The target is the protein with UniProt accession Q56419.

Target sequence: MEGRTLEEVQEEVFKRHGVLVPKKELEDLAKALEEAGLLLTEKVEARLKEEEEKLKRERPMRLAGLSYPEGEREARAFLEAFRASYPGEGEEARVLLMPHLEPSRVPEVYGAALAALEKTPPPERIYLVGVAHRPLKEKAAALPVPFQTPFGPALPDLPALQALDALLPFELFNTPLAFREEHSLELPLFFLKGRFPEARVLPLLVARRSPELGEALKVVLRDFPGLLVLAVDLSHVGPRFGDTPLTRTLAEEARRRDLGFLERLAEGEPEAALAFLGANPTRIDGVEVVASLLPLLRERKGKVLAHRLDLEAPTLSAVGAGTLVL

Starting minibinder sequence: SMEEKIRELAEKLAKLAQELAELAAQGEDPEELEKKMEEFIRVVLELYELTKEMNNPEAEYWLEMTIELVWEFLDAFREGNVEDAVELLMYIAEAAEMLAEALS

The two are predicted to dock like this:
């Protein structure tokens, strides 16, 4: 393997996975980096330090005008259009599993989540658990600050967050920068804040399985009852995720895996859901979240409201999204 | 062993990502920068080819994060977002270091 040229490696990977990085893109990037030099590196480091200090006070919107409207009136209309894309009725949720995939790609899946929220009494607080897309210093993290939304700030539940931190064997407030662009919190929060404007939020990220987090949350939820939201996507298939190009057969297999996983969760059998995936080597974004929260999912029965496997044609890849109430 | 090869590629990738992020501090000329970028992509593709050959959950986690970060890096570049691309190189270096450490 040592000594293979870029061309040789690209040819082999292209045959197997259809992945190619054109030489012109490499040349353009190298030119841009050359022009930037040391000043760009120092500028980026200074910017990150400044943004980290800001994140100690609030988390600003990053996706307004991109994934949802910035103005409250337009955001309200957007919310109602998504609800309308799901013609069914929801069910009351004490635990809601919903996606964090780009909302316009899976509108009825988000609509199903809204239908569930319609049946759910307004909670005092929402435990919003997303997936870290940047390295965390620990297995999990929280950011105890207001998250801005078009519907106003989602205020943190500081007492519940402090109680959670006190129960963990690691510092919970450990990686502010990981929240800066974290869409797995921002996208679901838009929908949650729009429906429950008075609820406080515990914004949580999971990187790696943390049984400690699930045990601690079980204790905290007794004293600080609220809605638990698992903001996770499902199957990740295709070359974008290190897999072979998506085929119709692979897409059908991914859909069956997603539904089999969700159905086992809906039967109150989260260990069986995880074991089911262990026999099927798929990348499911939410596995670490589910594996961390087992004490909160056991014996809790519910219903799958929606599922879509969203196809990404340019990359021959797909991402599954679902809505599950427990 | 295959895990040792993955660890060596991860260490190389972390170094290349950091060097690309710190271009002026390295004193690189334009041709050397282009060669480093080509080697960076070659190492990424070699790691990608080996993704299915691990039996180490922590290493699998860091490899998956590394691959996703590389895709984000390429997307940021394609969008003309050079500052974001440099930032992503810093995250790639961190994830690759953690991958190598998981295989040590």
């Amino acid at each position: 393997m040592e000594g293979r040229t870029l061309e040789e490696v690209q040819e082999e990977v292209f045959k197997r996975h259809g992945v190619l990085v054109p030489k012109k893109e490499l040349e353009d990037l190298a030119k841009a980096l050359e022009e930037a030099g040391l000043l760009l590196t120092e500028k980026v480091e200074a910017r990150l330090k400044e943004e980290e200090e800001k994140l100690k006070r609030e988390r600003p919107m990053r996706l307004a005008g991109l994934s949802y409207p910035e103005g409250e009136r337009e955001a309200r209309a957007f919310l109602e259009a998504f609800r309308a894309s799901y013609p069914g009725e929801g069910e009351e949720a004490r635990v809601l599993l919903m996606p964090h995939l780009e909302p316009s790609r899976v509108p009825e899946v988000y609509g199903a989540a809204l239908a569930a929220l319609e049946k759910t009494p307004p909670p005092e607080r929402i435990y919003l658990v997303g997936v870290a897309h940047r390295p965390l210093k620990e297995k999990a993290a929280a950011l105890p600050v207001p998250f801005q939304t078009p519907f106003g700030p989602a205020l943190p539940d500081l007492p519940a967050l402090q109680a959670l931190d006190a129960l963990l064997p690691f510092e919970l407030f450990n990686t502010p920068l990981a929240f800066r662009e974290e869409h797995s919190l921002e996208l679901p929060l838009f929908f949650l804040k729009g429906r429950f404007p008075e609820a406080r939020v515990l914004p949580l990220l999971v990187a790696r399985r943390s049984p400690e987090l699930g045990e601690a949350l079980k204790v905290v939820l007794r004293d600080f009852p609220g809605l638990l939201v698992l903001a996770v996507d499902l199957s990740h298939v295709g070359p974008r995720f290190g897999d072979t190009p998506l085929t119709r057969t692979l897409a059908e297999e991914a859909r069956r895996r997603d539904l089999g996983f969700l159905e086992r969760l809906a039967e109150g059998e989260p260990e069986a859901a995880l074991a089911f995936l262990g026999a099927n080597p798929t990348r499911i974004d939410g596995v670490e979240v589910v594996a961390s929260l087992l004490p909160l999912l056991r014996e809790r029965k519910g219903k799958v409201l929606a599922h879509r496997l969203d196809l990404e044609a340019p990359t021959l890849s797909a991402v599954g999204a679902g809505t599950l109430v427990l | 062993s295959m895990e040792e090869k993955i660890r060596e590629l991860a260490e190389k990738l972390a170094k290349l990502a950091q060097e690309l992020a710190e271009l002026a501090a390295q004193g690189e000329d334009p041709e050397e920068l282009e060669k480093k970028m080509e080697e960076f992509i070659r190492v990424v593709l070699e790691l990608y080819e080996l993704t299915k050959e691990m039996n180490n959950p922590e290493a699998e986690y860091w490899l998956e994060m590394t691959i996703e970060l590389v895709w984000e890096f390429l997307d940021a570049f394609r969008e003309g977002n050079v500052e974001d691309a440099v930032e992503l190189l810093m995250y790639i270096a961190e994830a690759a270091e953690m991958l190598a450490e998981a295989l040590s």

Every structure and outcome here is a computational prediction, and none is a laboratory measurement.

Is A24M+L33K predicted to be deleterious to binding?

Result: Yes, severely so. Binder A24 in helix 1 grazes target G37 and L38, while binder L33 in helix 2 rests against target E34. The variant has no reliable bound pose, so neither the added bulk nor the new charge can be singled out. The starting design remains the incumbent, meaning the best design so far.

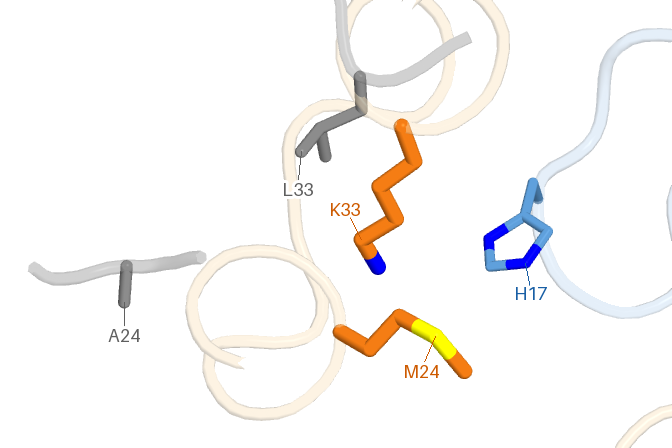
A24M+L33K with target H17, the old binder laid onto the new pose; old side chains are gray, new ones orange and target residues blue. Dashes in these pictures mark polar contacts in a single prediction; a bond that most other predictions lack is treated as absent in the text.

Is E28S+R42K likely to improve, impair or maintain binding?

Result: It likely maintains it. Binder S28, in a loop, comes just within reach of target E34. In helix 2, K42 keeps the arginine's contacts with target T5 and L6 and hydrogen bonds to the backbone of target R4. Here one long, positive side chain appears to stand in for another. The incumbent stays.

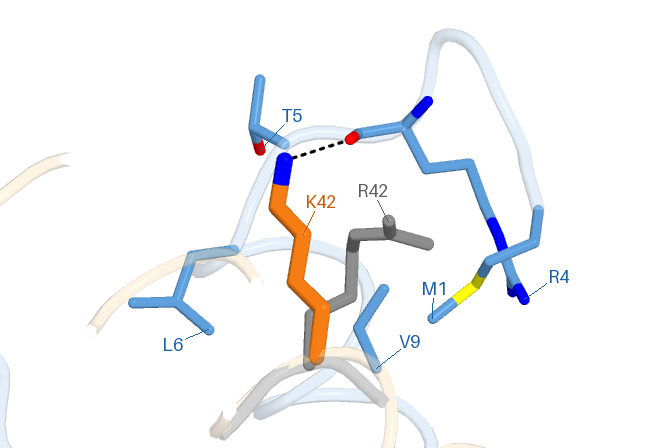
R42K with target M1, R4, T5, L6 and V9.

Is K36E+E79K expected to enhance or reduce affinity?

Result: It is expected to do neither. These charge reversals, in binder helices 2 and 3, make no steady target contact before or after. Elsewhere, salt bridges to target R240 and R283 disappear while packing against target V9 and L38 appears. Neither substitution is kept.

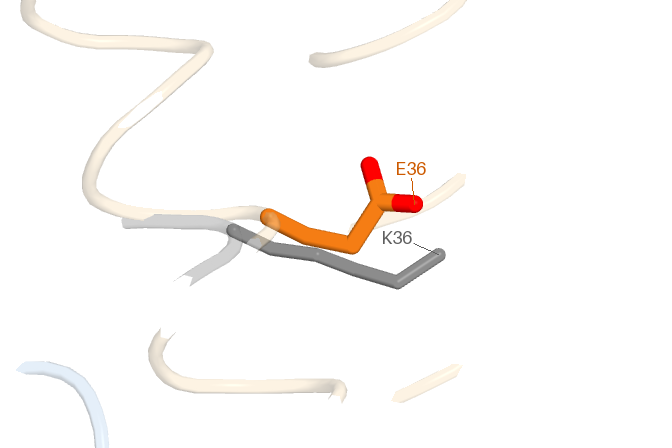
K36E, with no target residue near enough to draw.

Is R42K+E72Q+D75E a predicted gain, loss or wash?

Result: A loss. Binder K42 no longer holds target T5 and L6. In helix 3, neutral Q72 makes a hydrogen bond to target R134 in place of a salt bridge, and E75, longer than aspartate but equally charged, loses the bridge to target R240. Weaker pairing with these arginines may contribute, though no substitution is isolated. All are discarded.

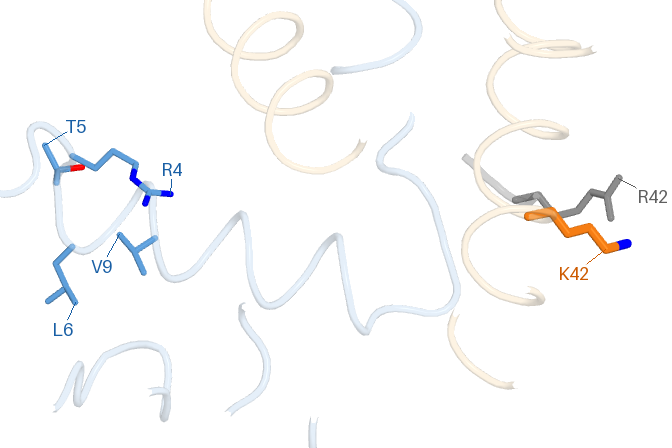
R42K with target R4, T5, L6 and V9.

Would the M37L variant be predicted to bind better or worse than the incumbent?

Result: Better. In binder helix 2, M37 lies against target L29, whereas L37 touches both L29 and A30. Leucine is branched and less flexible than methionine, and it probably fits this nonpolar patch of target helix more snugly. M37L is carried forward.

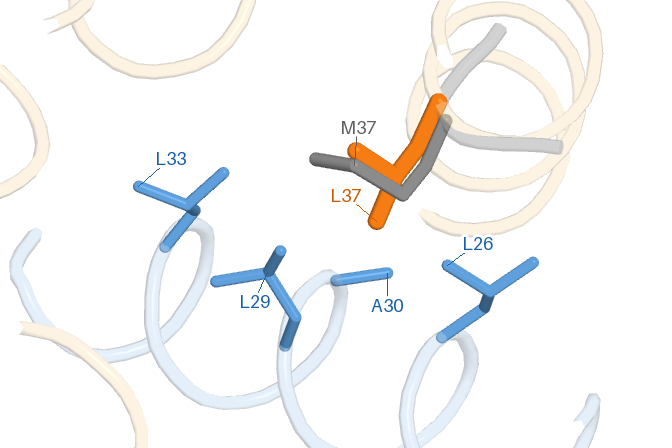
M37L with target L26, L29, A30 and L33.

Does Q26D+M54K+E64Q weaken or strengthen the modelled grip on the target?

Result: It weakens it. Binder E64 in helix 3 forms a salt bridge with target R283, while Q64 only brushes target F241. Binder position 26 still grazes target L38, and loop position 54 has no steady contact either way. The pose shifts, and binder A21 loses its backbone hydrogen bond to target T41. The cause cannot be assigned to one substitution, and the incumbent stays.

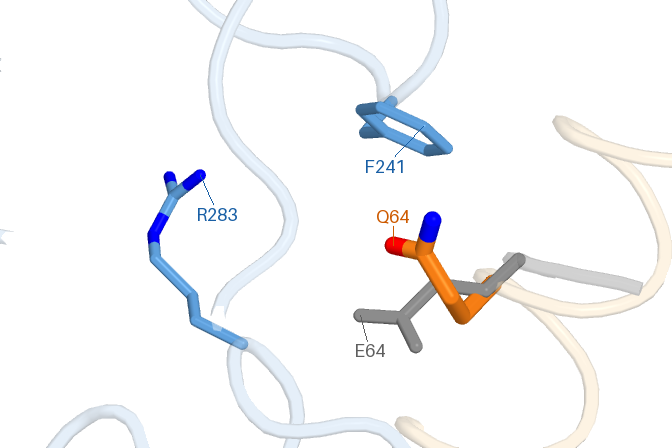
E64Q with target F241 and R283.

Is K36E+I41V+E79K predicted to harm binding?

Result: No, it is neutral. Binder V41 in helix 2 meets the same hydrophobic target residues as isoleucine, L6, V21 and L26, suggesting that this patch tolerates one carbon less. The charge reversals again make no steady contact, and target R240 switches its salt bridge from binder D75 to E68. Nothing is carried forward.

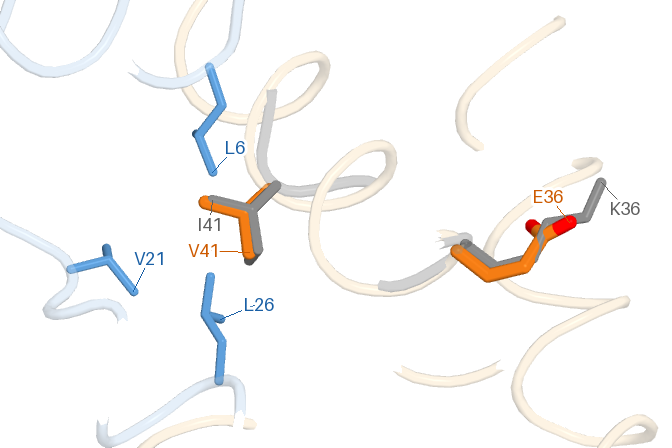
K36E+I41V with target L6, V21 and L26.

What is the estimate for L37Y+E58D+W62E: improved, impaired or maintained binding?

Result: Likely greatly impaired. In the incumbent, binder L37 fits against target L29 and A30. In helix 3, E58 pairs with target R208, and W62 lies against target P135 and R208. The variant cannot be placed with confidence. Crowding by tyrosine, the shorter reach of aspartate and loss of the tryptophan ring are all plausible causes. The incumbent stays.

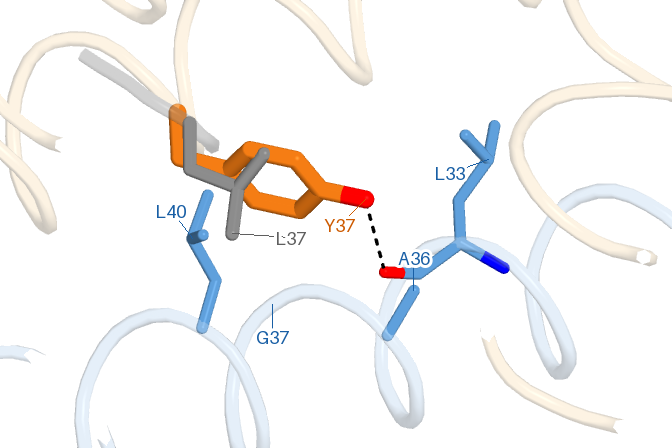
L37Y with target L33, A36, G37 and L40, the old binder laid onto the new pose.

Is L33I+E64Q+L74M expected to be affinity-enhancing or affinity-reducing?

Result: Expected to be strongly reducing. Beforehand, binder L33 touches target L33 and E34, binder E64 pairs with target R283, and binder L74 in helix 3 skims target V21. No dependable pose emerges afterward, so the contacts do not explain why such conservative substitutions cost so much. None is kept.

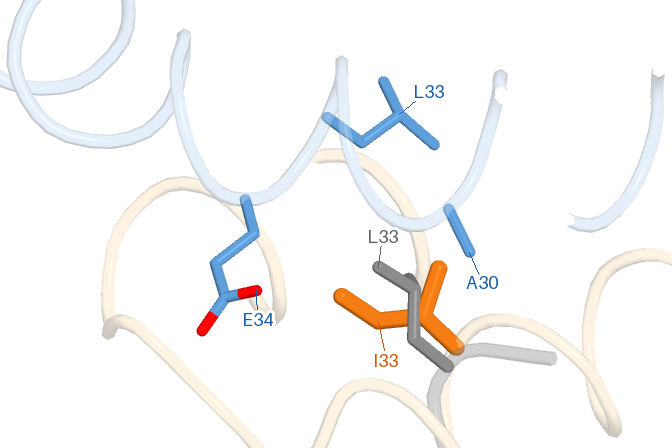
L33I with target A30, L33 and E34, the old binder laid onto the new pose.

A quick check on E34K: predicted gain, loss or wash?

Result: A wash. Binder E34 in helix 2 pairs with target K23 but sits near the like charge of target E27. K34 pairs with E27 instead, and binder E38 also loses its bridge to K23. With both charges present on this target helix, the reversal seems merely to exchange partners. The incumbent keeps E34.

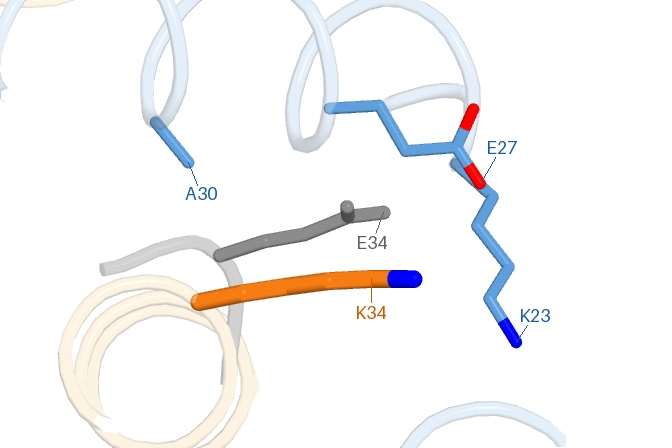
E34K with target K23, E27 and A30.

Should the A25G variant be expected to bind better or worse than the incumbent?

Result: Better. Binder A25 in helix 1 makes only glancing contact with target G37, L38 and T41. G25 forms a backbone-to-backbone hydrogen bond with target L38, and binder R42 gains a hydrogen bond to the backbone of target R4. Glycine usually costs helix stability, but removing the methyl group probably lets this target loop approach more closely. A25G joins M37L in the incumbent.

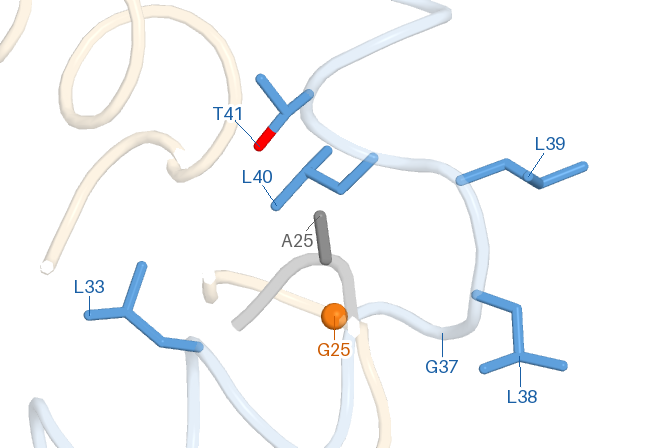
A25G with target L33, G37, L38, L39, L40 and T41.

Does E64Q loosen or tighten the predicted grip?

Result: Neither; it is essentially unchanged. Binder Q64 gives up the salt bridge to target R283 but still lies against that residue, suggesting that the charge is dispensable. Elsewhere, binder K5 gains a bridge to target E2, and binder G25 loses its bond to target L38. The incumbent stays.

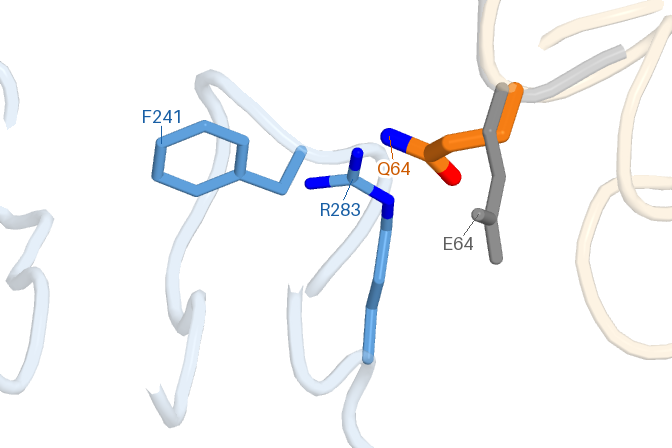
E64Q with target F241 and R283.

Is L33I+E34K deleterious to predicted binding?

Result: No, it is neutral. Binder I33 keeps contact with target A30 and trades target L33 for target E34. Binder K34 pairs with target E27 but lies near target K23, replacing one like-charge encounter with another. Isoleucine is tolerated here, so it probably does not by itself explain the large loss with L33I+E64Q+L74M. Neither substitution is kept.

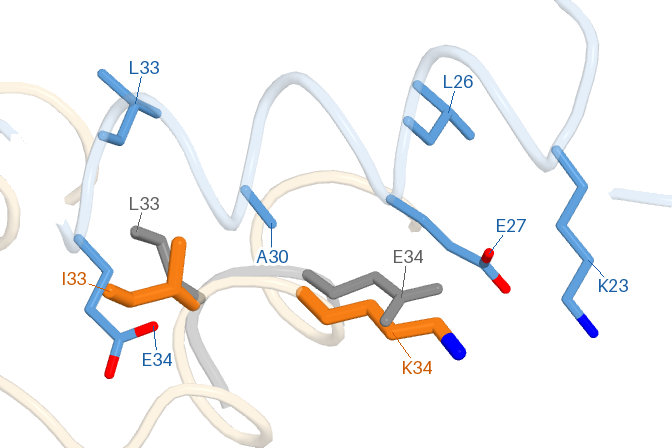
L33I+E34K with target K23, L26, E27, A30, L33 and E34.

Is binding likely to be improved, impaired or maintained by Q26D+E64Q?

Result: Likely maintained. Binder D26 in helix 1, like the glutamine before it, hardly reaches target L38. Binder Q64 leaves target R283 to rest on target F241 and hydrogen bond to its backbone. This casts suspicion on M54K in the earlier Q26D+M54K+E64Q variant, although the incumbent has since gained A25G. The pair is not adopted.

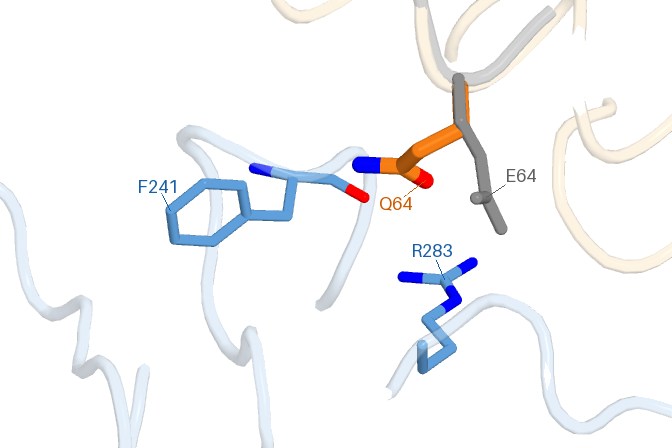
E64Q with target F241 and R283.

Is R42K+M54K expected to raise or lower affinity?

Result: Expected to lower it sharply. Binder position 42 moves from target R4, T5 and L6 to V13, F14 and H17, while binder G25, E38 and I41 lose contacts, suggesting that the interface slips. Binder K54 has no steady target contact. Since R42K is tolerated alongside E28S, an indirect effect of M54K on the binder's loop is plausible but unproven. The incumbent stays.

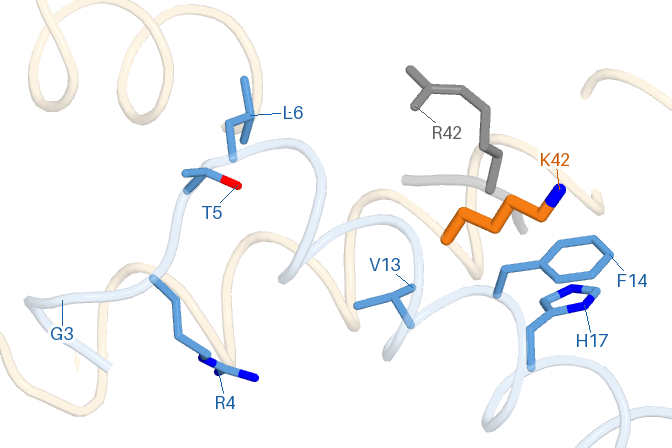
R42K with target R4, T5, L6, V13, F14 and H17.

Does K52M+Y61V come out as a computed gain, loss or wash?

Result: A slight gain. In binder helix 2, K52 forms a salt bridge with target D243 and a hydrogen bond to the backbone of P281; M52 instead rests on target G242. In helix 3, Y61 touches target A207 and R208, whereas the smaller V61 touches target E288. The new packing may offset the lost polar bonds, but the contacts do not clearly explain the gain. Both substitutions are carried forward.

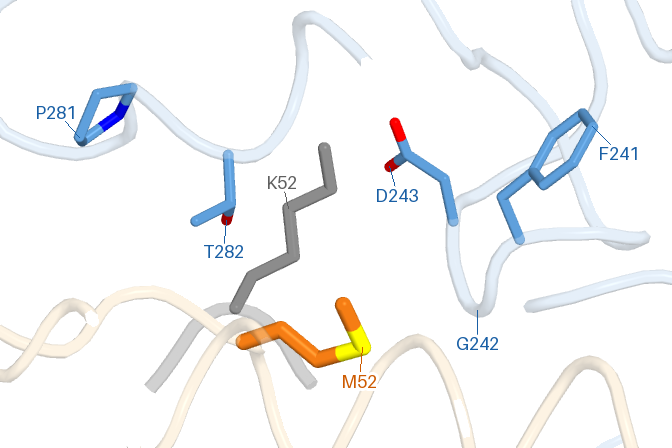
K52M with target F241, G242, D243, P281 and T282.

Would E28S+E64Q+M98R be predicted to bind better or worse than the incumbent?

Result: Better. In binder helix 4, M98 has no steady contact, but the long, polar R98 donates a hydrogen bond to the backbone of target L136. Binder E64 has no steady partner in this incumbent, whereas Q64 settles against target R283. Binder position 28 grazes target E34 either way. R98 is an appealing explanation, since the other substitutions appear in neutral variants, but it is never tested alone. All three are kept.

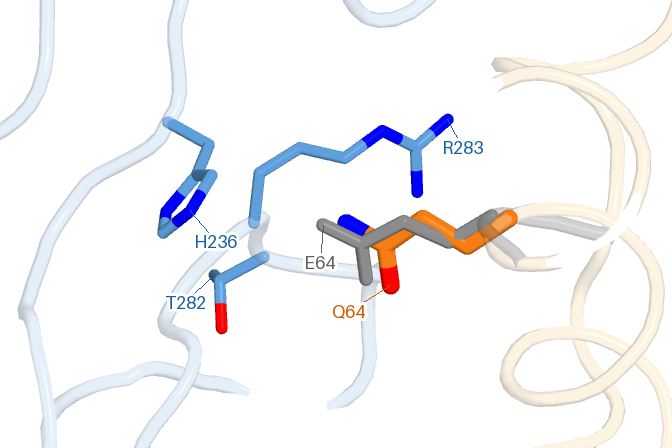
E64Q with target H236, T282 and R283.

The best design overall carries A25G+E28S+M37L+K52M+Y61V+E64Q+M98R. It has a confidently modelled interface and is predicted to bind far better than the starting design.

Final sequence: SMEEKIRELAEKLAKLAQELAELAGQGSDPEELEKKLEEFIRVVLELYELTMEMNNPEAEVWLQMTIELVWEFLDAFREGNVEDAVELLMYIAEAAERLAEALS

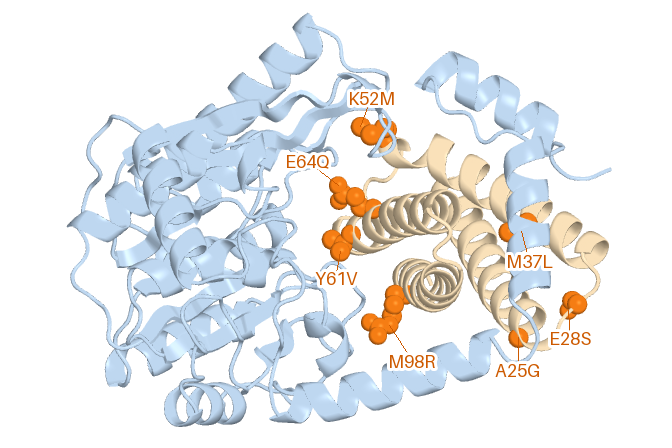
The final complex, with the target pale blue, the binder pale orange and side chains that differ from the start as orange spheres.

The predictions favor a binder whose helix 2 presents aliphatic side chains at 33, 37, 41 and 45 to the target's N-terminal helices, with leucine preferred over methionine at 37. They also favor glycine at binder position 25, whose backbone bonds to target L39 and T41 in the final design. Only these two improvements are isolated by single substitutions.

Around this core, binder Y48 and W71 cover target V19 and bond to the backbone of target P239 and R240, respectively, though neither is varied. The favored designs keep binder W62 against target P135 and R208, and the acidic binder residues E58, E72 and D75 opposite target R208, R134 and R240. Binder M52, V61, Q64 and R98 are favored as parts of combinations, while charge matters little at binder position 34, or at 36 and 79.

The predictions disfavor combinations that put methionine at binder position 24 with lysine at 33, put tyrosine at 37 while replacing E58 and W62, alter R42, E72 and D75 together, or include M54K. The mild-looking L33I+E64Q+L74M is also one to avoid: neither chemical similarity nor a lack of direct target contact guarantees that a set of substitutions will be tolerated.